# Side-chain changes in a minibinder for a DUF3450 protein

The target was a DUF3450 domain-containing protein from Pseudomonadota.

Target sequence: MKYLNLIISLSLLASINTFAQENEVPPPSLEDVIDAESQAAIDSKNRQESIDQLDEEFIVLKSDIQFLSQELDITNAYNNQLRKLIQSQEEEIISINEQIVQLDQTSRDVTPFMIEMVNALEQLIEIDTPFLYEERTQRVTELAALLDRSDISISEKFRRIFEAYQIENEFGRTIEAYKDEISIENETYNVDVFRLGRVGLYARTPDGSEAAIYNSKINSWEFISGGYEDDILTALRISRKELPPNLINLPVIK

Starting binder: PIPFDFDDDDDDVDIDDDDEARILERLLKLLATPLRPLYDILADADDDDDEDVDDIKEIISLMERLLEILKALLKERIRFLARKRDDDDDDDDD

A model of the two together, with the target as the first chain:
Amino acid sequence: MKYLNLIISLSLLASINTFAQENEVPPPSLEDVIDAESQAAIDSKNRQESIDQLDEEFIVLKSDIQFLSQELDITNAYNNQLRKLIQSQEEEIISINEQIVQLDQTSRDVTPFMIEMVNALEQLIEIDTPFLYEERTQRVTELAALLDRSDISISEKFRRIFEAYQIENEFGRTIEAYKDEISIENETYNVDVFRLGRVGLYARTPDGSEAAIYNSKINSWEFISGGYEDDILTALRISRKELPPNLINLPVIK
Amino acid sequence: PIPFDFDDDDDDVDIDDDDEARILERLLKLLATPLRPLYDILADADDDDDEDVDDIKEIISLMERLLEILKALLKERIRFLARKRDDDDDDDDD
């Protein structure tokens, strides 16, 4: 290690020899001294301005690094959440596949009941009062076609059957107005129909000249003795939300 | 087992003579069969993360809600039949 100190000292001496080359400078004039001090003041100002610019650039760079570091942290947190979601979805796929095997065993027990429910719904519509018949029978036809599809899960098939039964149940608690063509005494009429739940169907010709009620005992429409045409019109307007809800005087079948 | 419960007044109505009531009663009796295997599947689910069993829970929920709808339809029908019988009794017997 003795030679390491000597090598370091020799490097320092080489730097000192560079200084020694300046020994023949004439003495400066007063103007030379003044000019040298003015140039030194200018150089000192330029160095201070350069330092100030570097400080400004460092502040901006530090802010940019902090901003980018925050953006990276946010992006990494987002990517970590996405990886967790992907893993959760993969685990759900495995669990769904296991449930499909179990549901395939169950579907051999459940499928006949879905067929019976659709058949029963059709029978219920056929024996019910004949409101919205085309719409209701088409819904059943679509359900029957749905059961034959292999690309639809058992849970989705059940959901569609439930929704159809829910709609049928809601008819008992709702009122409705619709246009229809009905037959009374072997003649066809275009009418406005007012449905009162499942218990009453009432009809009025558009000109208000005739009123009718559906008699479920004979499965046919009957003309009503005069005086109810305006009550049926009021019911139609209430169901269309043209009037507020109110009491309506309507005949009933005995 | 799924309860099938009627008021005492319903004992006076013969639902066997009404097609709608008979269809609804048959559906209520049949509905219990598919629920048992589904409850067994749910009980055997070892991974009880809520989302992993959502389809089974949805099926069970739909079937339970369907049971309530069928009960409501049958009760409505029985009440209608009871009113109709009372009106027929009020018809003057000359």

All structures and binding changes were predicted by a computational model, not measured.

## Ile41Met

Ile41, in the binder's first helix, grazed the target's Gln102 and Thr106. In the computational screen, Ile41Met was predicted to weaken binding. The mutant had no reliable pose to show why, and the starting design remained the baseline.

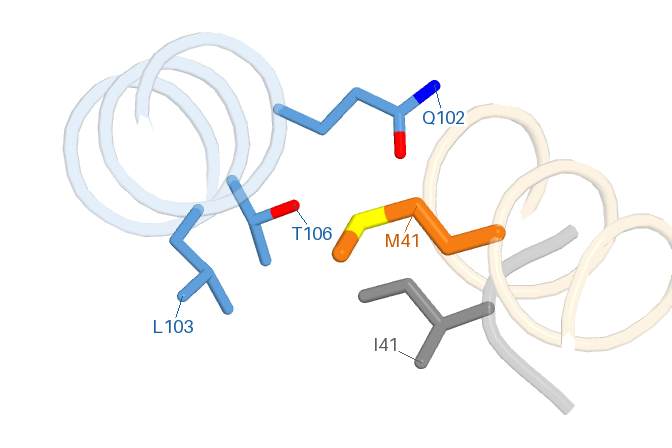
Ile41Met near the target's Gln102, Leu103 and Thr106, with the old side chain gray, the new one orange and target residues blue. These views use one predicted model apiece and draw its polar contacts as dashes; the discussion ignores those that don't recur across predictions.

## Ile59Asn

Ile59, in the binder's second helix, rested against the target's Ser155. The change to asparagine was a probable impairment and was dropped. No dependable pose emerged, but a polar amide may have suited this spot near the target's Phe158 poorly.

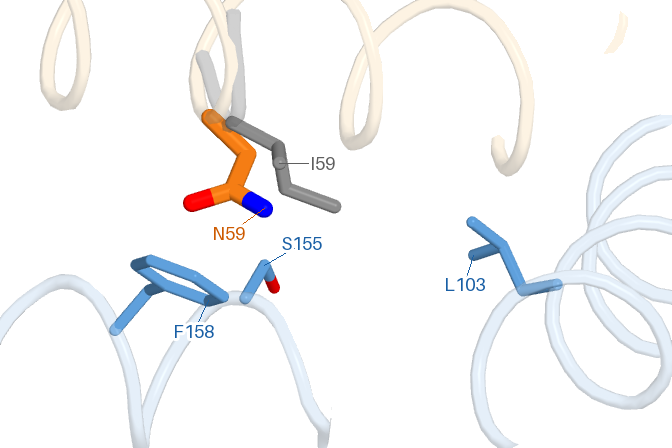
Ile59Asn, overlaid on the baseline pose, near the target's Leu103, Ser155 and Phe158.

## Asp52Met

The binder's second-helix Asp52 only brushed the target's Gln99. The methionine mutant had about the same predicted affinity as the baseline, which stood. Its placement was uncertain, so no new contacts could be assigned.

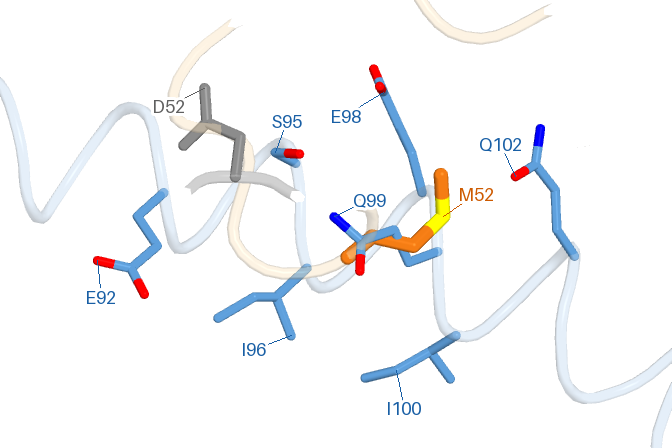
Asp52Met, overlaid on the baseline pose, near the target's Ser95, Gln99 and Gln102.

## Arg65Trp

Arg65, in the same binder helix, lay against the target's Phe162. Tryptophan was predicted to weaken binding and was discarded. The pose was unresolved, but a rigid ring may have fitted less easily than arginine's flexible chain.

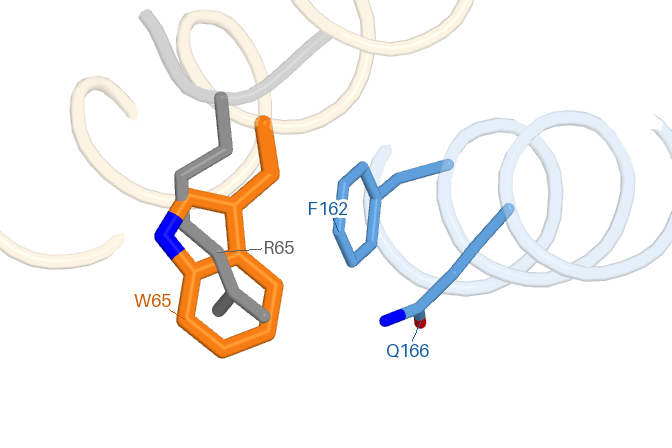
Arg65Trp, overlaid on the baseline pose, near the target's Phe162 and Gln166.

## Asp55Tyr

The binder's second-helix Asp55 made slight contact with the target's Ser155. Tyrosine proved a probable impairment, leaving the baseline in place. The model could not place this mutant reliably, though the ring may have been too bulky.

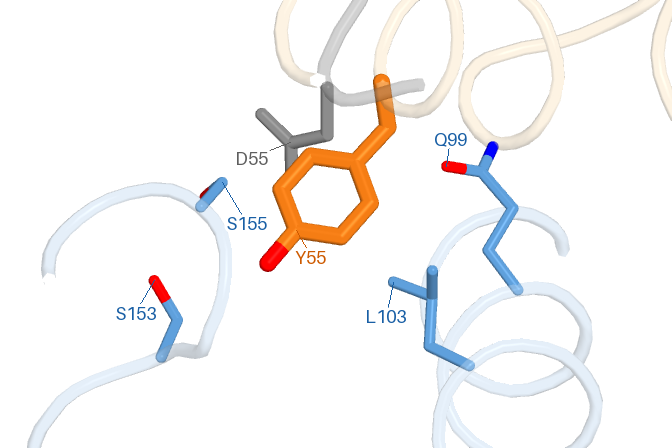
Asp55Tyr, overlaid on the baseline pose, near the target's Leu103, Ser153 and Ser155.

## Glu76Arg

Further along that helix, Glu76 skimmed the target's Gly172 and Arg198. The arginine mutant lost predicted affinity and was set aside. It gave no trustworthy pose, but repulsion from the target's Arg198 was a plausible cause.

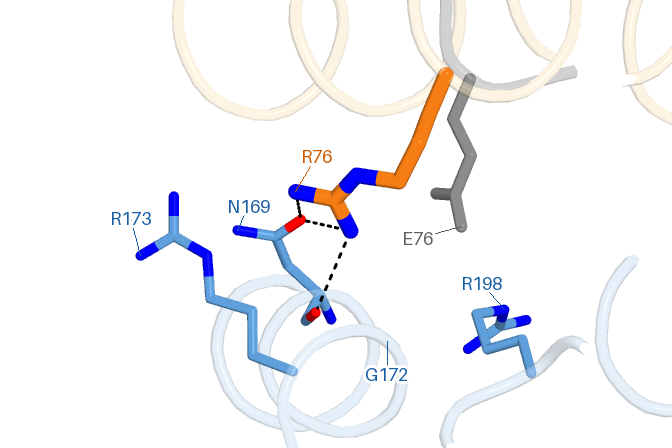
Glu76Arg near the target's Gly172, Arg173 and Arg198.

## Asp50Ser

Asp50, in a binder loop, had no persistent contact with the target. Asp50Ser was predicted to strengthen binding greatly and became the baseline. Serine made no lasting contact either, so the interface offered no explanation. Removing a charge from this acidic stretch may have helped the second helix begin.

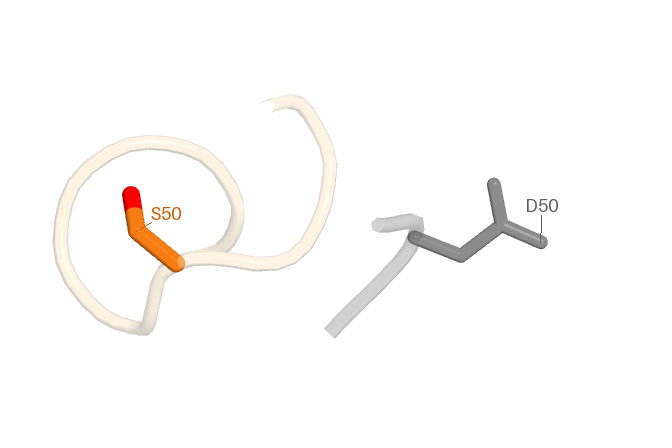
Asp50Ser, with the earlier binder overlaid on the new pose and no target residue close enough to draw.

## Ile59Leu

The binder's Ile59 leaned on the target's Ser155. Leucine was a probable improvement and was carried forward. It packed against the target's Phe158, although the binder's Leu27 and Asp52 lost contact with the target's Met117 and Leu103, respectively. Together with the asparagine result, this suggested a need for a nonpolar side chain shaped to reach the ring.

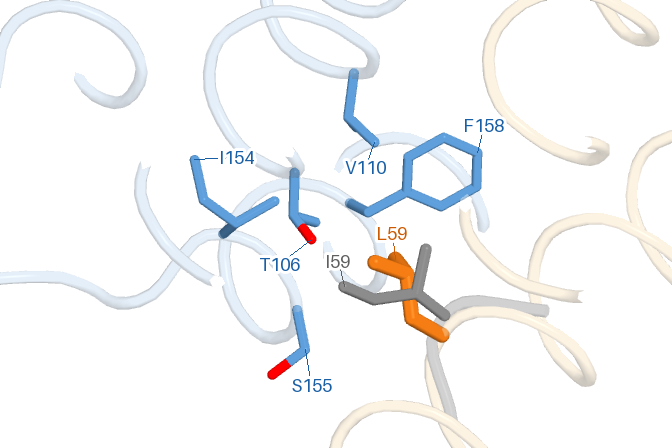
Ile59Leu near the target's Ile154, Ser155 and Phe158.

## Leu30Lys, Asp55Glu and Phe80Val

The binder's first-helix Leu30 packed against the target's Phe113, while its second-helix Asp55 and Phe80 grazed the target's Ser155 and Val199, respectively. The triple mutant gained predicted affinity and became the baseline.

Lys30 kept the Phe113 contact and formed a salt bridge with the target's Glu116, as lysine's hydrocarbon stem and charged tip allow. Glu55, one carbon longer than aspartate, hydrogen-bonded to both the side chain and backbone of Ser155. Val80 had no stable contact. The binder's Leu59 also reached the target's Ile154, while its Ile23 left the target's Gln123. The new polar bonds may have helped, but no single change could be credited.

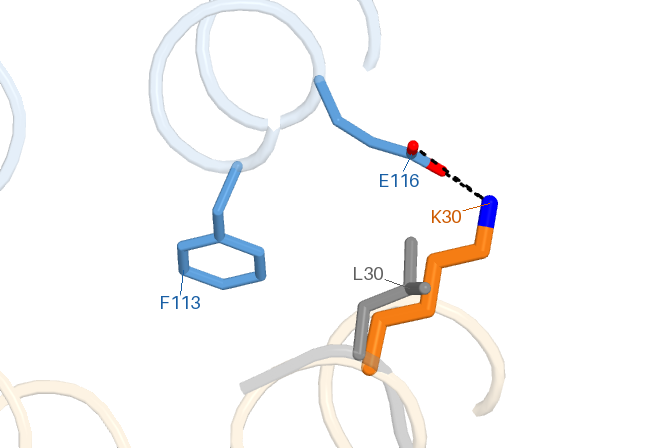
Leu30Lys near the target's Phe113 and Glu116.

## Leu27Lys, Leu31Tyr and Leu73Ile

In the binder's first helix, Leu27 touched the target's Glu116, Ala120 and Tyr165, and Leu31 its Phe113. The binder's second-helix Leu73 met the target's Asn169. Together, the changes were predicted to weaken binding sharply and were dropped. No reliable pose remained. Burying lysine or crowding in tyrosine could have been costly, but the effects were inseparable.

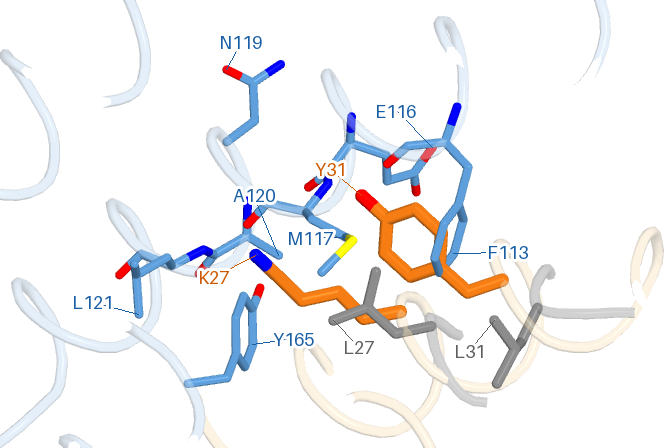
Leu27Lys and Leu31Tyr, overlaid on the baseline pose, near the target's Phe113, Glu116, Ala120 and Tyr165.

## Asp90Ala

Asp90, in the binder's acidic tail, made no sustained target contact. Alanine was a probable wash and was not kept. It also stayed clear of the target, suggesting that removing acidic residues was not helpful everywhere.

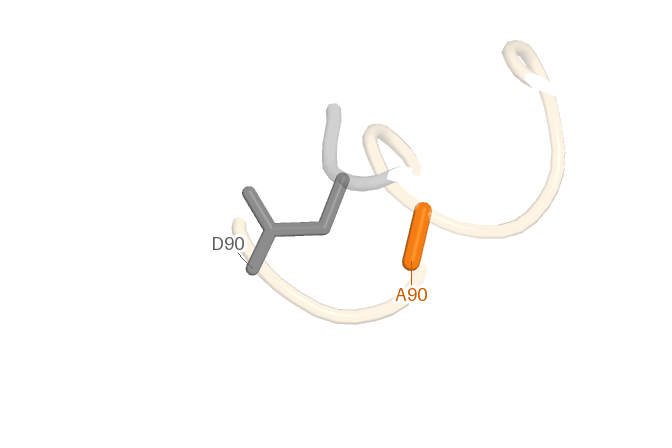
Asp90Ala, with the earlier binder overlaid on the new pose and no target residue close enough to draw.

## Lys84Trp

Late in the binder's second helix, Lys84 sat near the target's similarly charged Lys217. The tryptophan mutant roughly matched the baseline's predicted affinity and was not adopted. Trp84 found no regular partner, though the binder's Ile23 regained the target's Gln123. Any repulsion between the lysines was probably minor.

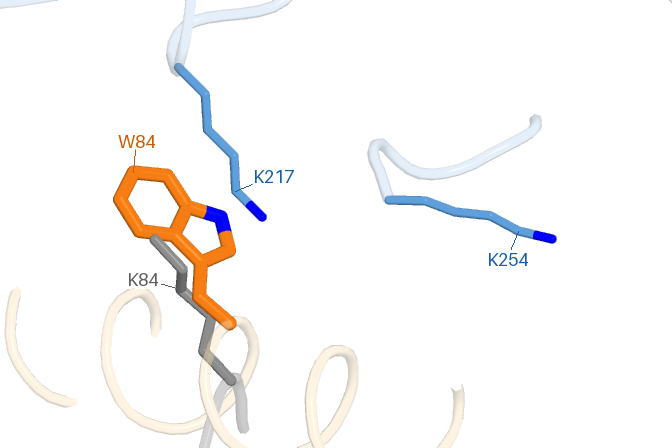
Lys84Trp near the target's Lys217 and Lys254.

## Leu66Glu

The binder's second-helix Leu66 nestled among the target's Phe113, Met117, Phe158, Phe162 and Tyr165. Glutamate was predicted to leave binding about unchanged, so leucine stayed.

Glu66 kept all those contacts except Phe113. Elsewhere, the binder's Ile23, Leu27 and Leu38 gained the target's Gln123, Met117 and Thr106, respectively, while its Arg26 lost a salt bridge to the target's Glu116 and its Leu62 left Phe162. These shifts may have offset one another, but they did not explain tolerance of a charge in such nonpolar surroundings.

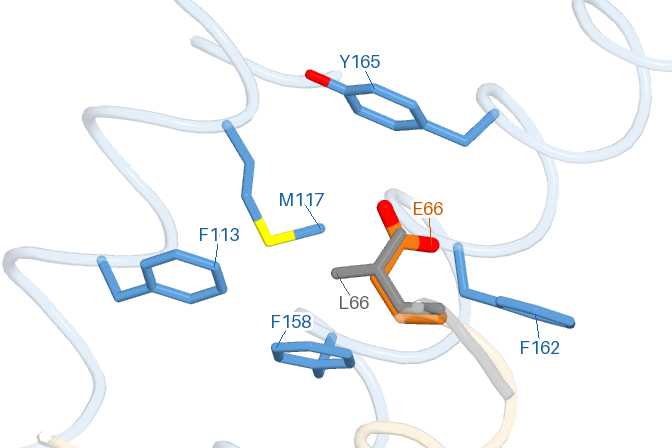
Leu66Glu among the target's Phe113, Met117, Phe158, Phe162 and Tyr165.

## Asp19Phe, Leu31Ile and Glu55Ile

The binder's first-helix Asp19 brushed the target's Ile127, its Leu31 packed against Phe113, and its Glu55 hydrogen-bonded to Ser155. The combination was a probable impairment, a large one, and was discarded. The pose became unreliable. Isoleucine's side chain could not replace glutamate's hydrogen bonds, although either other change might have contributed.

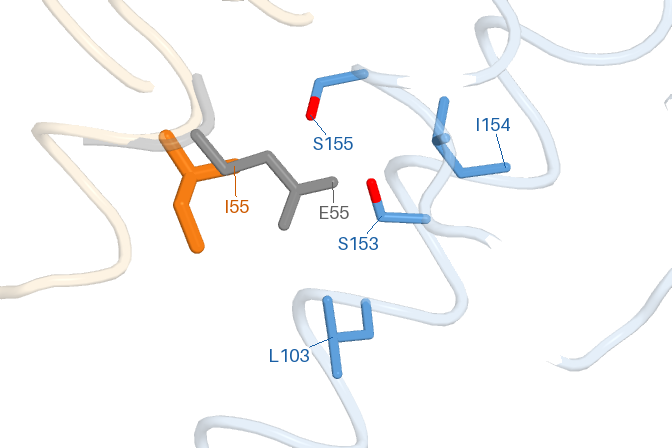
Glu55Ile, overlaid on the baseline pose, near the target's Ser153, Ile154 and Ser155.

## Ile41Tyr

The binder's Ile41 now packed against the target's Gln102. The tyrosine mutant showed roughly equal predicted affinity, and the baseline stood. Tyr41 met the target's Thr106 instead. The binder's Thr33 and Pro34 replaced Pro37 against the target's Asp109, while its Ile23 gained Gln123 and its Asp52 lost Gln99. This looked like an even exchange, so size alone probably did not explain methionine's earlier result.

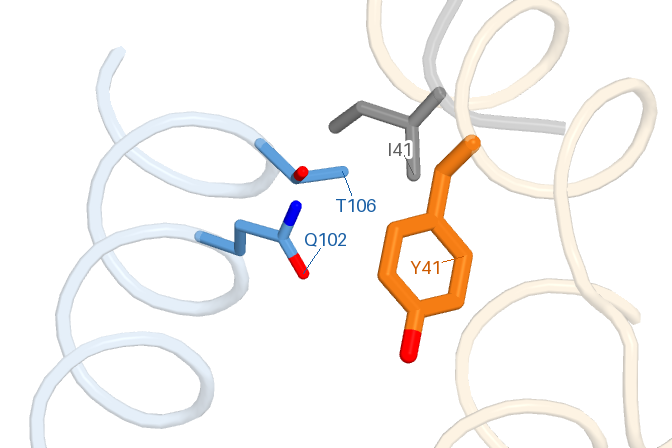
Ile41Tyr near the target's Gln102 and Thr106.

## The resulting design

The best design carried Leu30Lys, Asp50Ser, Asp55Glu, Ile59Leu and Phe80Val. It had a confidently modelled interface and was predicted to bind far better than the starting binder.

Final binder: PIPFDFDDDDDDVDIDDDDEARILERLLKKLATPLRPLYDILADADDDDSEDVDEIKELISLMERLLEILKALLKERIRVLARKRDDDDDDDDD

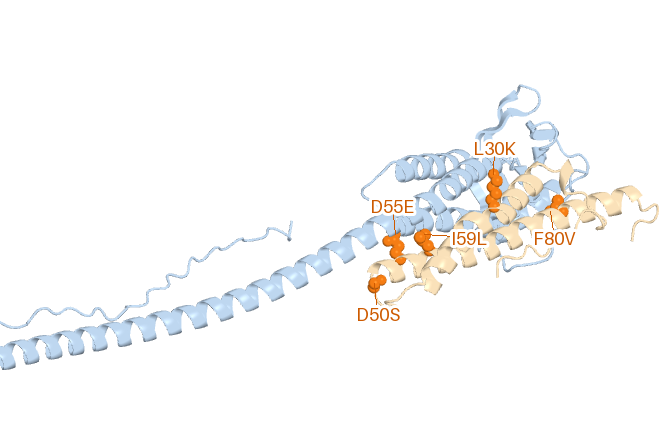
The final complex, with the target pale blue, the binder pale orange and the changed side chains as orange spheres.

## What this target wants

The predictions favored two helices covering the target's Phe113, Met117, Phe158, Phe162 and Tyr165. The binder supplied Leu27, Leu31, Pro34, Leu59, Leu62, Met63, Leu66, Ile69 and Leu70. Nonpolar side chains suited this core, particularly leucine at 59, although 66 tolerated glutamate.

Around it, the best model placed the binder's Arg26 and Lys30 against the target's Glu116, its Glu58 against Arg159, and its Glu55 against Ser155. Serine at binder position 50 gave the largest predicted gain without any steady target contact.

The predictions disfavored methionine at binder position 41, tyrosine at 55, asparagine at 59, tryptophan at 65 and arginine at 76, all tested only in the starting design. They also disfavored both combinations that replaced Leu31, without identifying the change responsible.